Client: My target is a helix-turn-helix domain-containing protein from Lactobacillaceae, and I have a 71-residue minibinder.

Target: MTHGELIRKLRKERGMTQTQLSSGISSRATLSAFENNSTHVASDILFAYIERLNVTAQEHTFYLNNNVTPEKEILSQYFFNEVIKKRDVEILARINDFHKHYENSHDFYFCCLSIELKLFLNKKHDQAVFDVAEDMDIIKAHLNRVQQWGHFEISIFSNCLYIFSDEYIRGSFTTLLRRTKLVSSIPTYQNDISIFLNNCIVLELERGALFRCSLLH

Starting binder: MNFQFDYKLGVKSKEQQKEMEKIAKEMAKDIIEEIKKSDEDDDDLEELEELVKFFASLYLKFLKKQAKKKE

Co-folded model of the target and the binder:
């Protein structure tokens, strides 16, 4: 299904005319051509249509994918409960598959998944099955570069937390607050931050280093 | 909604839960003190303080929810 076909479907279901949907956003002819796959529209026009249709970005993406949950959402829901139960050989195969996916797509999400699985195996076996020094430099470079952290950055930092020194974690709390300030009102990110804080507190209890976290002094 | 490692979220006793609540409250106080030492203007400082208090409240609710889910 194309974006134009989806907009037509959503519009008709809501009983809106092309004039009603396009008014103040574009010409009716622009919308008609877009709905018939004759042209593309600028992204700001597309988002304005979606907003007037009262459809969330999540719903729009879901409908566009023929009502199939996106792969990354499936991986996010699946990883904690399923991957941790797998045998080492299966996890090693997934590390390789995610790395290959990253090399083919340049999608950093799969680079991070590959790294996070290496970290999981090191923690599972309480030893350095993998030398992750370069992997962690890759993660740190991303976290330092991104000035406005979203769900992805919070999740990466939380998942890699036990590798970071207390000094790095402590130096990062004020930065975390500043870089998440704008998204803090969004319920999804509030849950992300709660899990992150819990992971920090659990780690402090395990290390016996309550006094080294700047938040605890 | 996302996959974050749950290092050992489960609250094993009422004593452990009280300790985690105490740590969370102390963390909030420490962050607020650090923010007050910054050179932020008064409006930004107030907003950051409210944010810290809001997150502390969210975490305390999260902790109670996790304790009830223990089965």
């Amino acid at each position: 299904m194309t974006h134009g076909e989806l907009i037509r479907k959503l519009r008709k279901e809501r009983g809106m005319t092309q004039t009603q949907l396009s008014s103040g956003i574009s010409s009716r002819a622009t919308l008609s051509a877009f709905e018939n796959n004759s042209t593309h529209v600028a992204s700001d026009i597309l988002f304005a249509y979606i907003e007037r249709l009262n459809v969330t970005a999540q719903e729009h993406t879901f409908y566009l994918n023929n009502n199939v949950t996106p792969e990354k959402e499936i991986l996010s829901q699946y990883f904690f409960n399923e991957v941790i139960k797998k045998r080492d050989v299966e996890i090693l195969a997934r590390i390789n598959d995610f790395h290959k996916h990253y090399e083919n797509s340049h999608d950093f999400y799969f680079c991070c998944l590959s790294i996070e699985l290496k970290l999981f195996l090191n923690k599972k076996h309480d030893q350095a099955v993998f030398d992750v020094a370069e992997d962690m430099d890759i993660i740190k470079a991303h976290l330092n570069r991104v000035q406005q952290w979203g769900h992805f950055e919070i999740s990466i930092f939380s998942n890699c937390l036990y590798i970071f020194s207390d000094e790095y974690i402590r130096g990062s709390f004020t930065t975390l607050l500043r870089r998440t300030k704008l998204v803090s009102s969004i319920p999804t990110y509030q849950n992300d931050i709660s899990i992150f804080l819990n992971n920090c507190i659990v780690l402090e209890l395990e290390r016996g280093a309550l006094f080294r976290c700047s938040l605890l002094h | 909604m996302n996959f974050q490692f749950d290092y050992k979220l489960g609250v094993k006793s009422k004593e452990q839960q009280k300790e985690m609540e105490k740590i969370a409250k102390e963390m909030a106080k420490d962050i607020i003190e650090e923010i007050k030492k910054s050179d932020e203007d008064d409006d930004d400082l107030e907003e950051l303080e409210e944010l810290v208090k809001f997150f502390a409240s969210l975490y305390l609710k999260f902790l109670k929810k996790q304790a009830k889910k223990k089965e």

Where does it sit?

Consultant: On a mostly helical surface. The binder's opening loop lies along target S155, N159 and N199, helix 1 meets F173 and I201, and helix 2 runs past L177, K181 and N198. All structures and outcomes here are computed, not measured.

Client: Does D30E+E40K improve binding, or is it a liability?

Consultant: A predicted liability. Binder D30 in helix 1 only grazes the target, while loop residue E40 forms a salt bridge with target R178. Lysine might repel that arginine, but with no reliable pose the cause is uncertain.

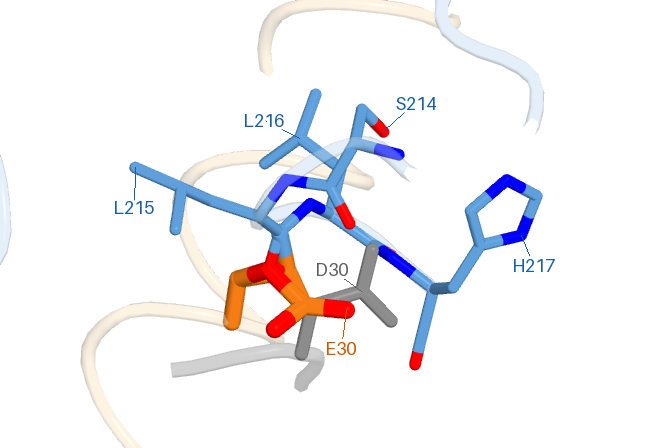
D30E near target L215 and H217, with the old side chain gray, the new one orange and target residues blue. Only one of the repeated predictions is pictured each time, with dashes for its possible hydrogen bonds; some don't hold up in repeat predictions, and the text doesn't count them.

Client: Is E34N+E40Y better, worse or the same as the parent?

Consultant: About the same, as modelled, so the parent stays. Helix 1 position 34 loses a faint contact, and the pose shifts. Y40 hydrogen-bonds to target T174 while binder D44 takes over the R178 bridge, perhaps compensating.

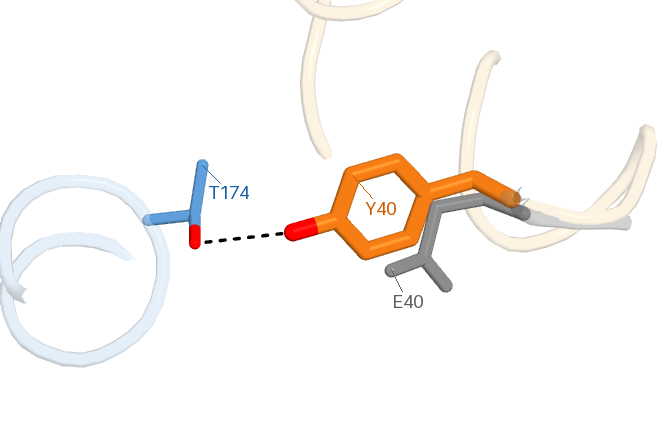
E40Y beside target T174, with the old binder overlaid on the new pose.

Client: Would I regret ordering F54S+Y59H?

Consultant: Probably; predicted binding gets worse. In the parent's helix 2, F54 rests on target Q190, and Y59 covers L197 and I201 and hydrogen-bonds to N198. Smaller, more polar residues may cover this surface poorly, though no dependable pose emerges.

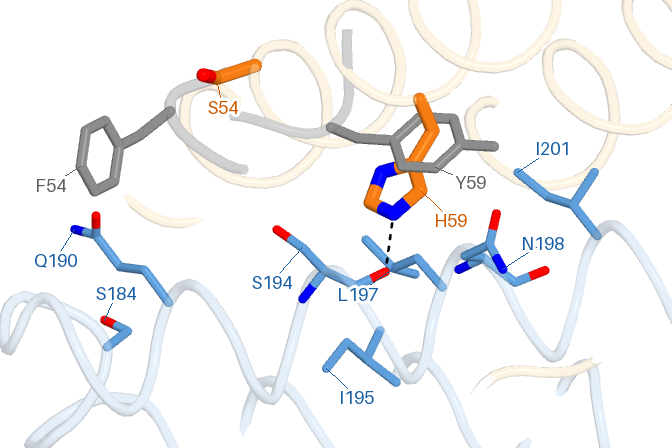
Y59H and F54S with target Q190, L197, N198 and I201.

Client: What's your best estimate: does D30F+L58V strengthen, weaken or preserve binding?

Consultant: Strengthens, by this estimate, making it the new parent. Where aspartate hardly touched, F30 packs against target R170, F173 and F211, and a ring plausibly suits that aromatic patch. In helix 2, V58 keeps leucine's contact with target Q190. Neither mutation is tested alone.

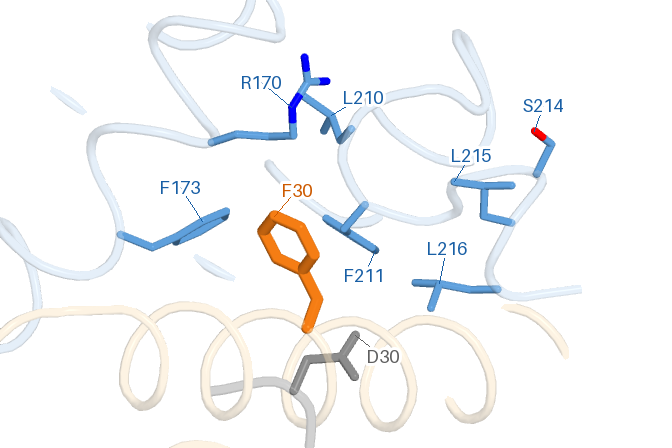
D30F among target R170, F173 and F211.

Client: True or false: Q4K+E19D strengthens binding.

Consultant: False; predicted binding weakens. Loop residue Q4 packs on target I195, which lysine only brushes. In helix 1, D19 loses glutamate's contact with target L205 and its bridge to R212, perhaps for lack of reach.

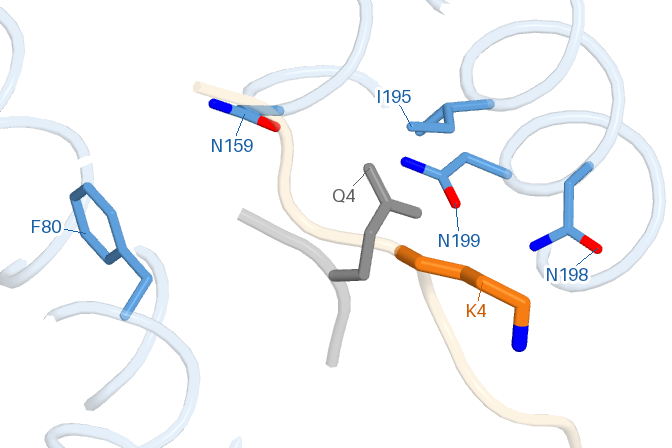
Q4K near target I195, N198 and N199.

Client: Y7F+M27L: good idea or bad idea?

Consultant: Good idea; predicted affinity rises, and both carry forward. In helix 1, L27 trades methionine's contacts with target L197 and I201 for F173, keeping F211. Leucine may fit those rings well. Loop position 7 leaves target K123 and makes only light contacts, so the gain isn't clearly explained.

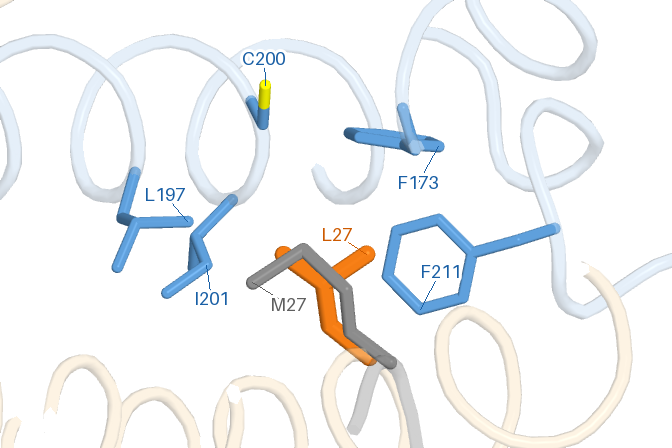
M27L with target F173, L197, I201 and F211.

Client: Is F3V+L48E+F62S an improvement or a liability?

Consultant: A large predicted liability, with no trustworthy pose. In this parent, loop residue F3 just skims the target, but in helix 2, L48 packs on target L177 and R178, and F62 on S194, I195 and N198. Losing those greasy side chains could be costly.

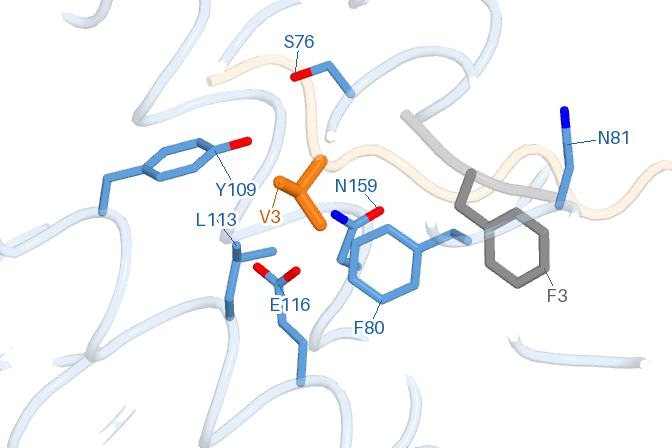
F3V overlaid on the earlier pose, near target S76, F80 and N159.

Client: Is I35V+D44E better, worse or the same?

Consultant: Better in the prediction, so it becomes the parent. The contacts don't explain why: V35 in helix 1 loosens isoleucine's packing on target L177, and E44 in helix 2 keeps aspartate's bridge to K181 but drops R178.

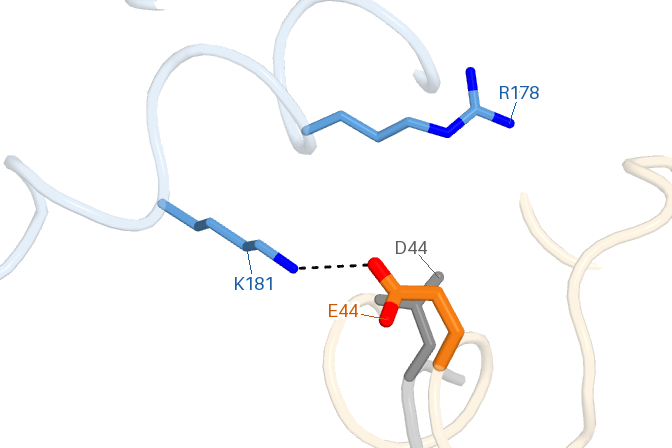
D44E with target R178 and K181.

Client: Is F5Y+L9Q+F62S an order I'd regret?

Consultant: Probably; modelled binding falls. Loop position 5 moves to target F80, giving up its backbone hydrogen bond to N159. Q9 loses a slight contact, and S62 no longer reaches target S194. F62S appears in another weaker candidate too, but never alone.

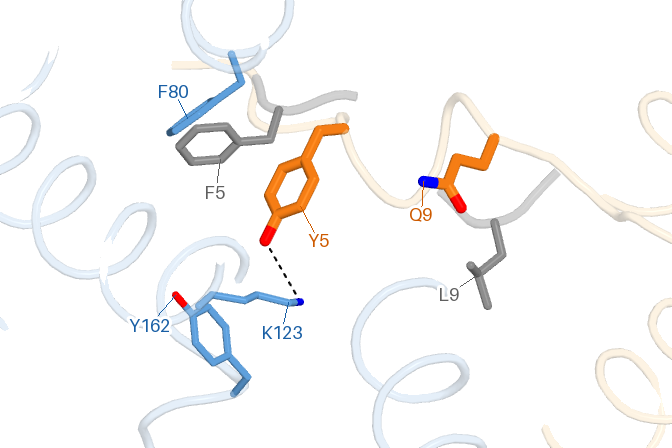
F5Y and L9Q near target F80, K123 and Y162, with the old binder overlaid on the new pose.

Client: Would you estimate that F3D+F5I strengthens, weakens or preserves binding?

Consultant: Preserves it, by this estimate; the parent stays. D3 gives up the ring's packing around target S76 and F80 but hydrogen-bonds to H151. I5 packs on target F80 and V83, with backbone bonds to N159 and N199. The loop seems able to swap one set of contacts for another.

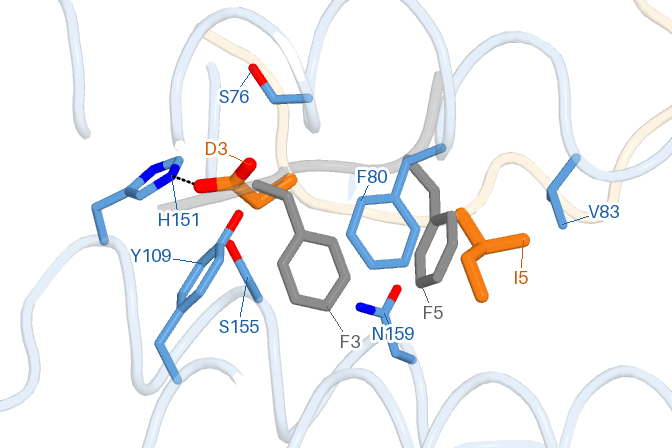
F3D and F5I with target F80, V83, H151 and N159.

Client: True or false: F5Q+F7D strengthens binding.

Consultant: False; predicted binding is essentially unchanged, and neither is kept. F5's contact with target N159 and F7's light touch on N198 and V202 both vanish, suggesting that these loop rings contribute little.

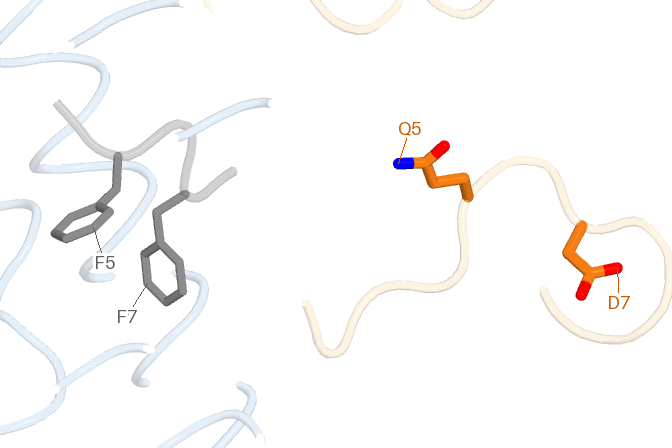
F5Q and F7D, with the old binder overlaid on the new pose and no target residue close enough to draw.

Client: M1N+K8A+F62W: good idea or bad?

Consultant: Good idea; computed affinity rises, giving a new parent. Loop positions 1 and 8 stay at the fringe. F62 touched target S194, whereas W62 also covers I195 and N198 and hydrogen-bonds to N191. Tryptophan's larger ring and NH offer a plausible reason, though the mutation isn't isolated.

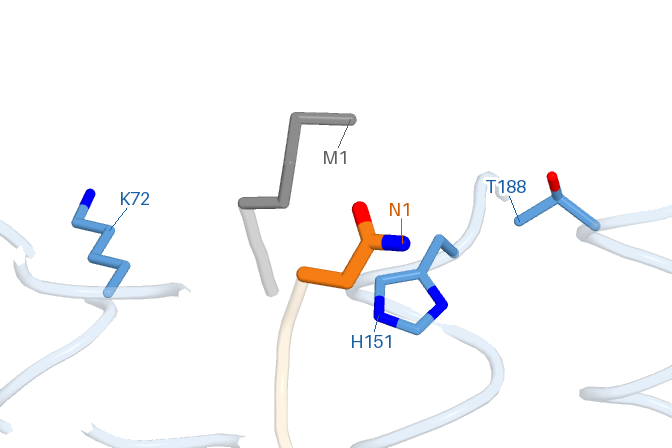
M1N near target K72 and H151.

Client: Does I23V+E34Q help binding, or is it a liability?

Consultant: A liability, as predicted. In helix 1, I23 sits among target I201, L205, F211 and R212. Valine loses L205 and picks up E204, perhaps underfilling this largely hydrophobic site. Position 34 stays marginal.

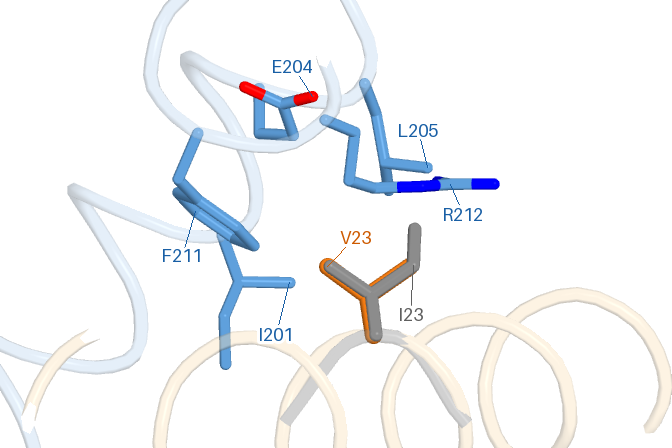
I23V among target I201, E204, L205, F211 and R212.

Client: How does F7M+A8E compare: better, worse or the same?

Consultant: The same in the model, so nothing carries forward. M7 loses the ring's packing on target L161 and Y162 and the backbone bond to N199, while E8 has no lasting contact. Again, this stretch of loop looks tolerant.

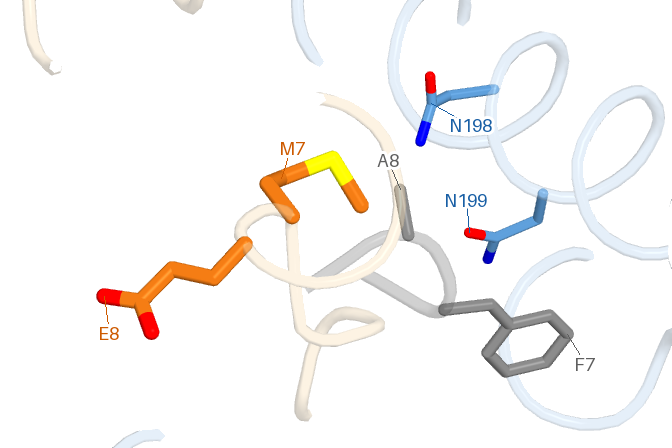
F7M and A8E near target N198 and N199, with the old binder overlaid on the new pose.

Client: Would I regret Q4K+F7Y+L27Y?

Consultant: Probably; predicted binding is far worse. K4 loses glutamine's hydrogen bonds to target S158 and the D192 backbone, and Y7 leaves L161 and Y162. Y27 keeps target F173 but loses F211. Its bulk may disturb helix 1, since binder I23 and F30 also shed contacts.

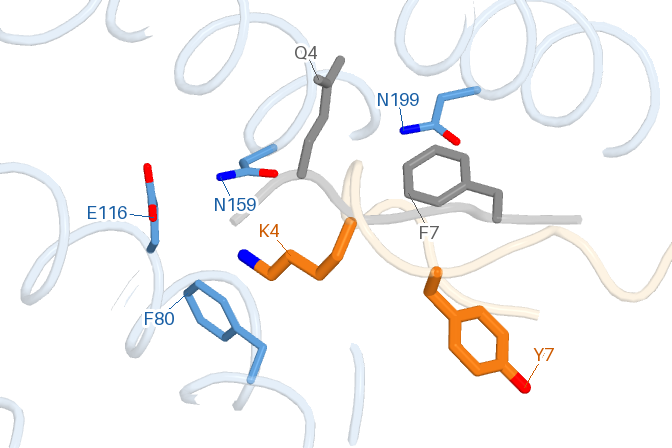
Q4K and F7Y near target F80, N159 and N199, with the old binder overlaid on the new pose.

Client: Your estimate for F30L+E47D+V58Q: stronger, weaker or preserved?

Consultant: Much weaker, by this estimate. L30 loses the ring's contacts with target R170, F173 and F211. In helix 2, D47 retains the bridge to target K181, while Q58 slips off Q190. Lost packing at either 30 or 58 could be responsible.

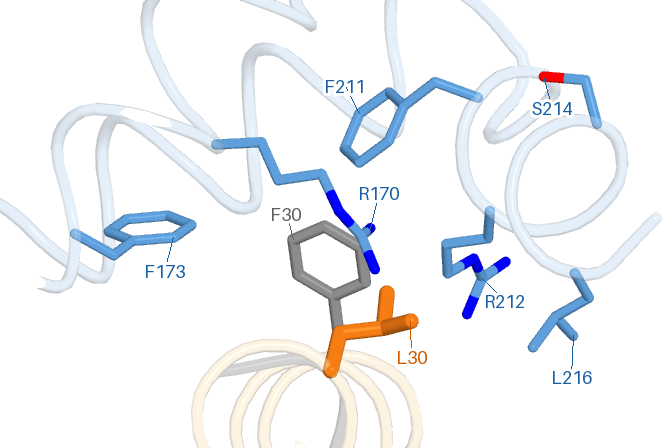
F30L near target R170, F173, F211 and L216.

Client: True or false: I23W+E34K strengthens binding.

Consultant: False; predicted binding gets far weaker, and no credible pose forms. Tryptophan may overfill isoleucine's site between target I201, L205 and F211. K34 replaces a glutamate that grazes target R170, so repulsion could contribute too.

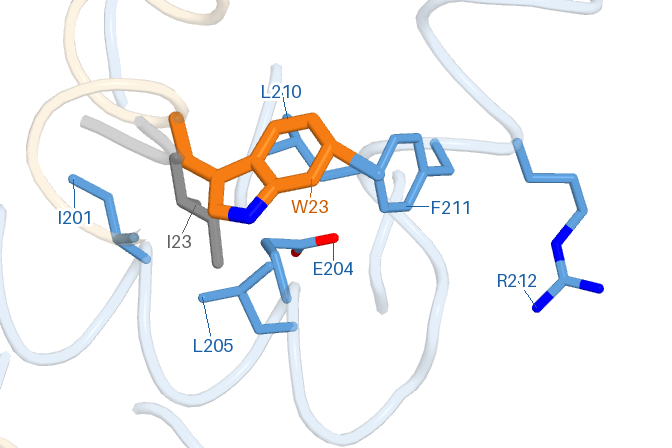
I23W with target I201, L205, F211 and R212.

Client: Which design comes out best overall?

Consultant: The one carrying M1N+Y7F+K8A+M27L+D30F+I35V+D44E+L58V+F62W. Its modelled interface is confident, and it is predicted to bind far better than the start.

Final binder: NNFQFDFALGVKSKEQQKEMEKIAKELAKFIIEEVKKSDEDDDELEELEELVKFFASVYLKWLKKQAKKKE

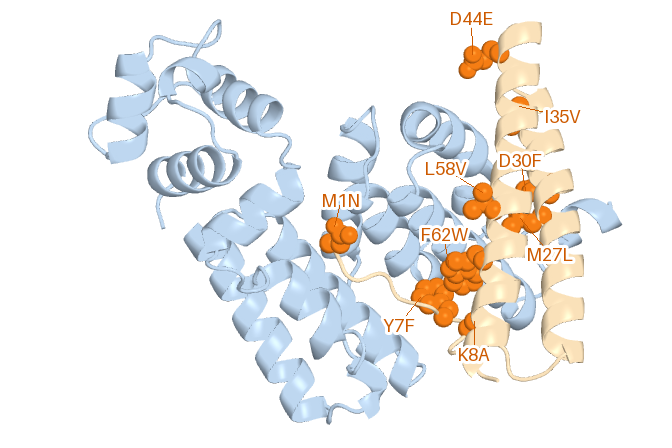
The final complex, with the target pale blue, the binder pale orange and side chains that differ from the start as orange spheres.

Client: So what does this target want?

Consultant: The predictions favor well-fitted hydrophobic residues on both binder helices. On helix 1, that means isoleucine at 23, leucine at 27 and an aromatic ring at 30, covering target F173, I201, L205 and F211. On helix 2, L48, L51, V52 and F55 gather around target L177, F54 and V58 meet Q190, and Y59 and W62 combine packing with hydrogen bonds to N198 and N191. Acidic binder residues complement target R178, K181 and R212. In the opening loop, glutamine suits position 4, while 3, 5, 7 and 8 tolerate varied side chains.

The predictions disfavor resizing binder position 23, tyrosine at 27, leucine at 30, lysine at 4 or 40, and replacing helix 2's hydrophobic contacts with polar ones. Every candidate combines mutations, so these individual preferences remain inferences.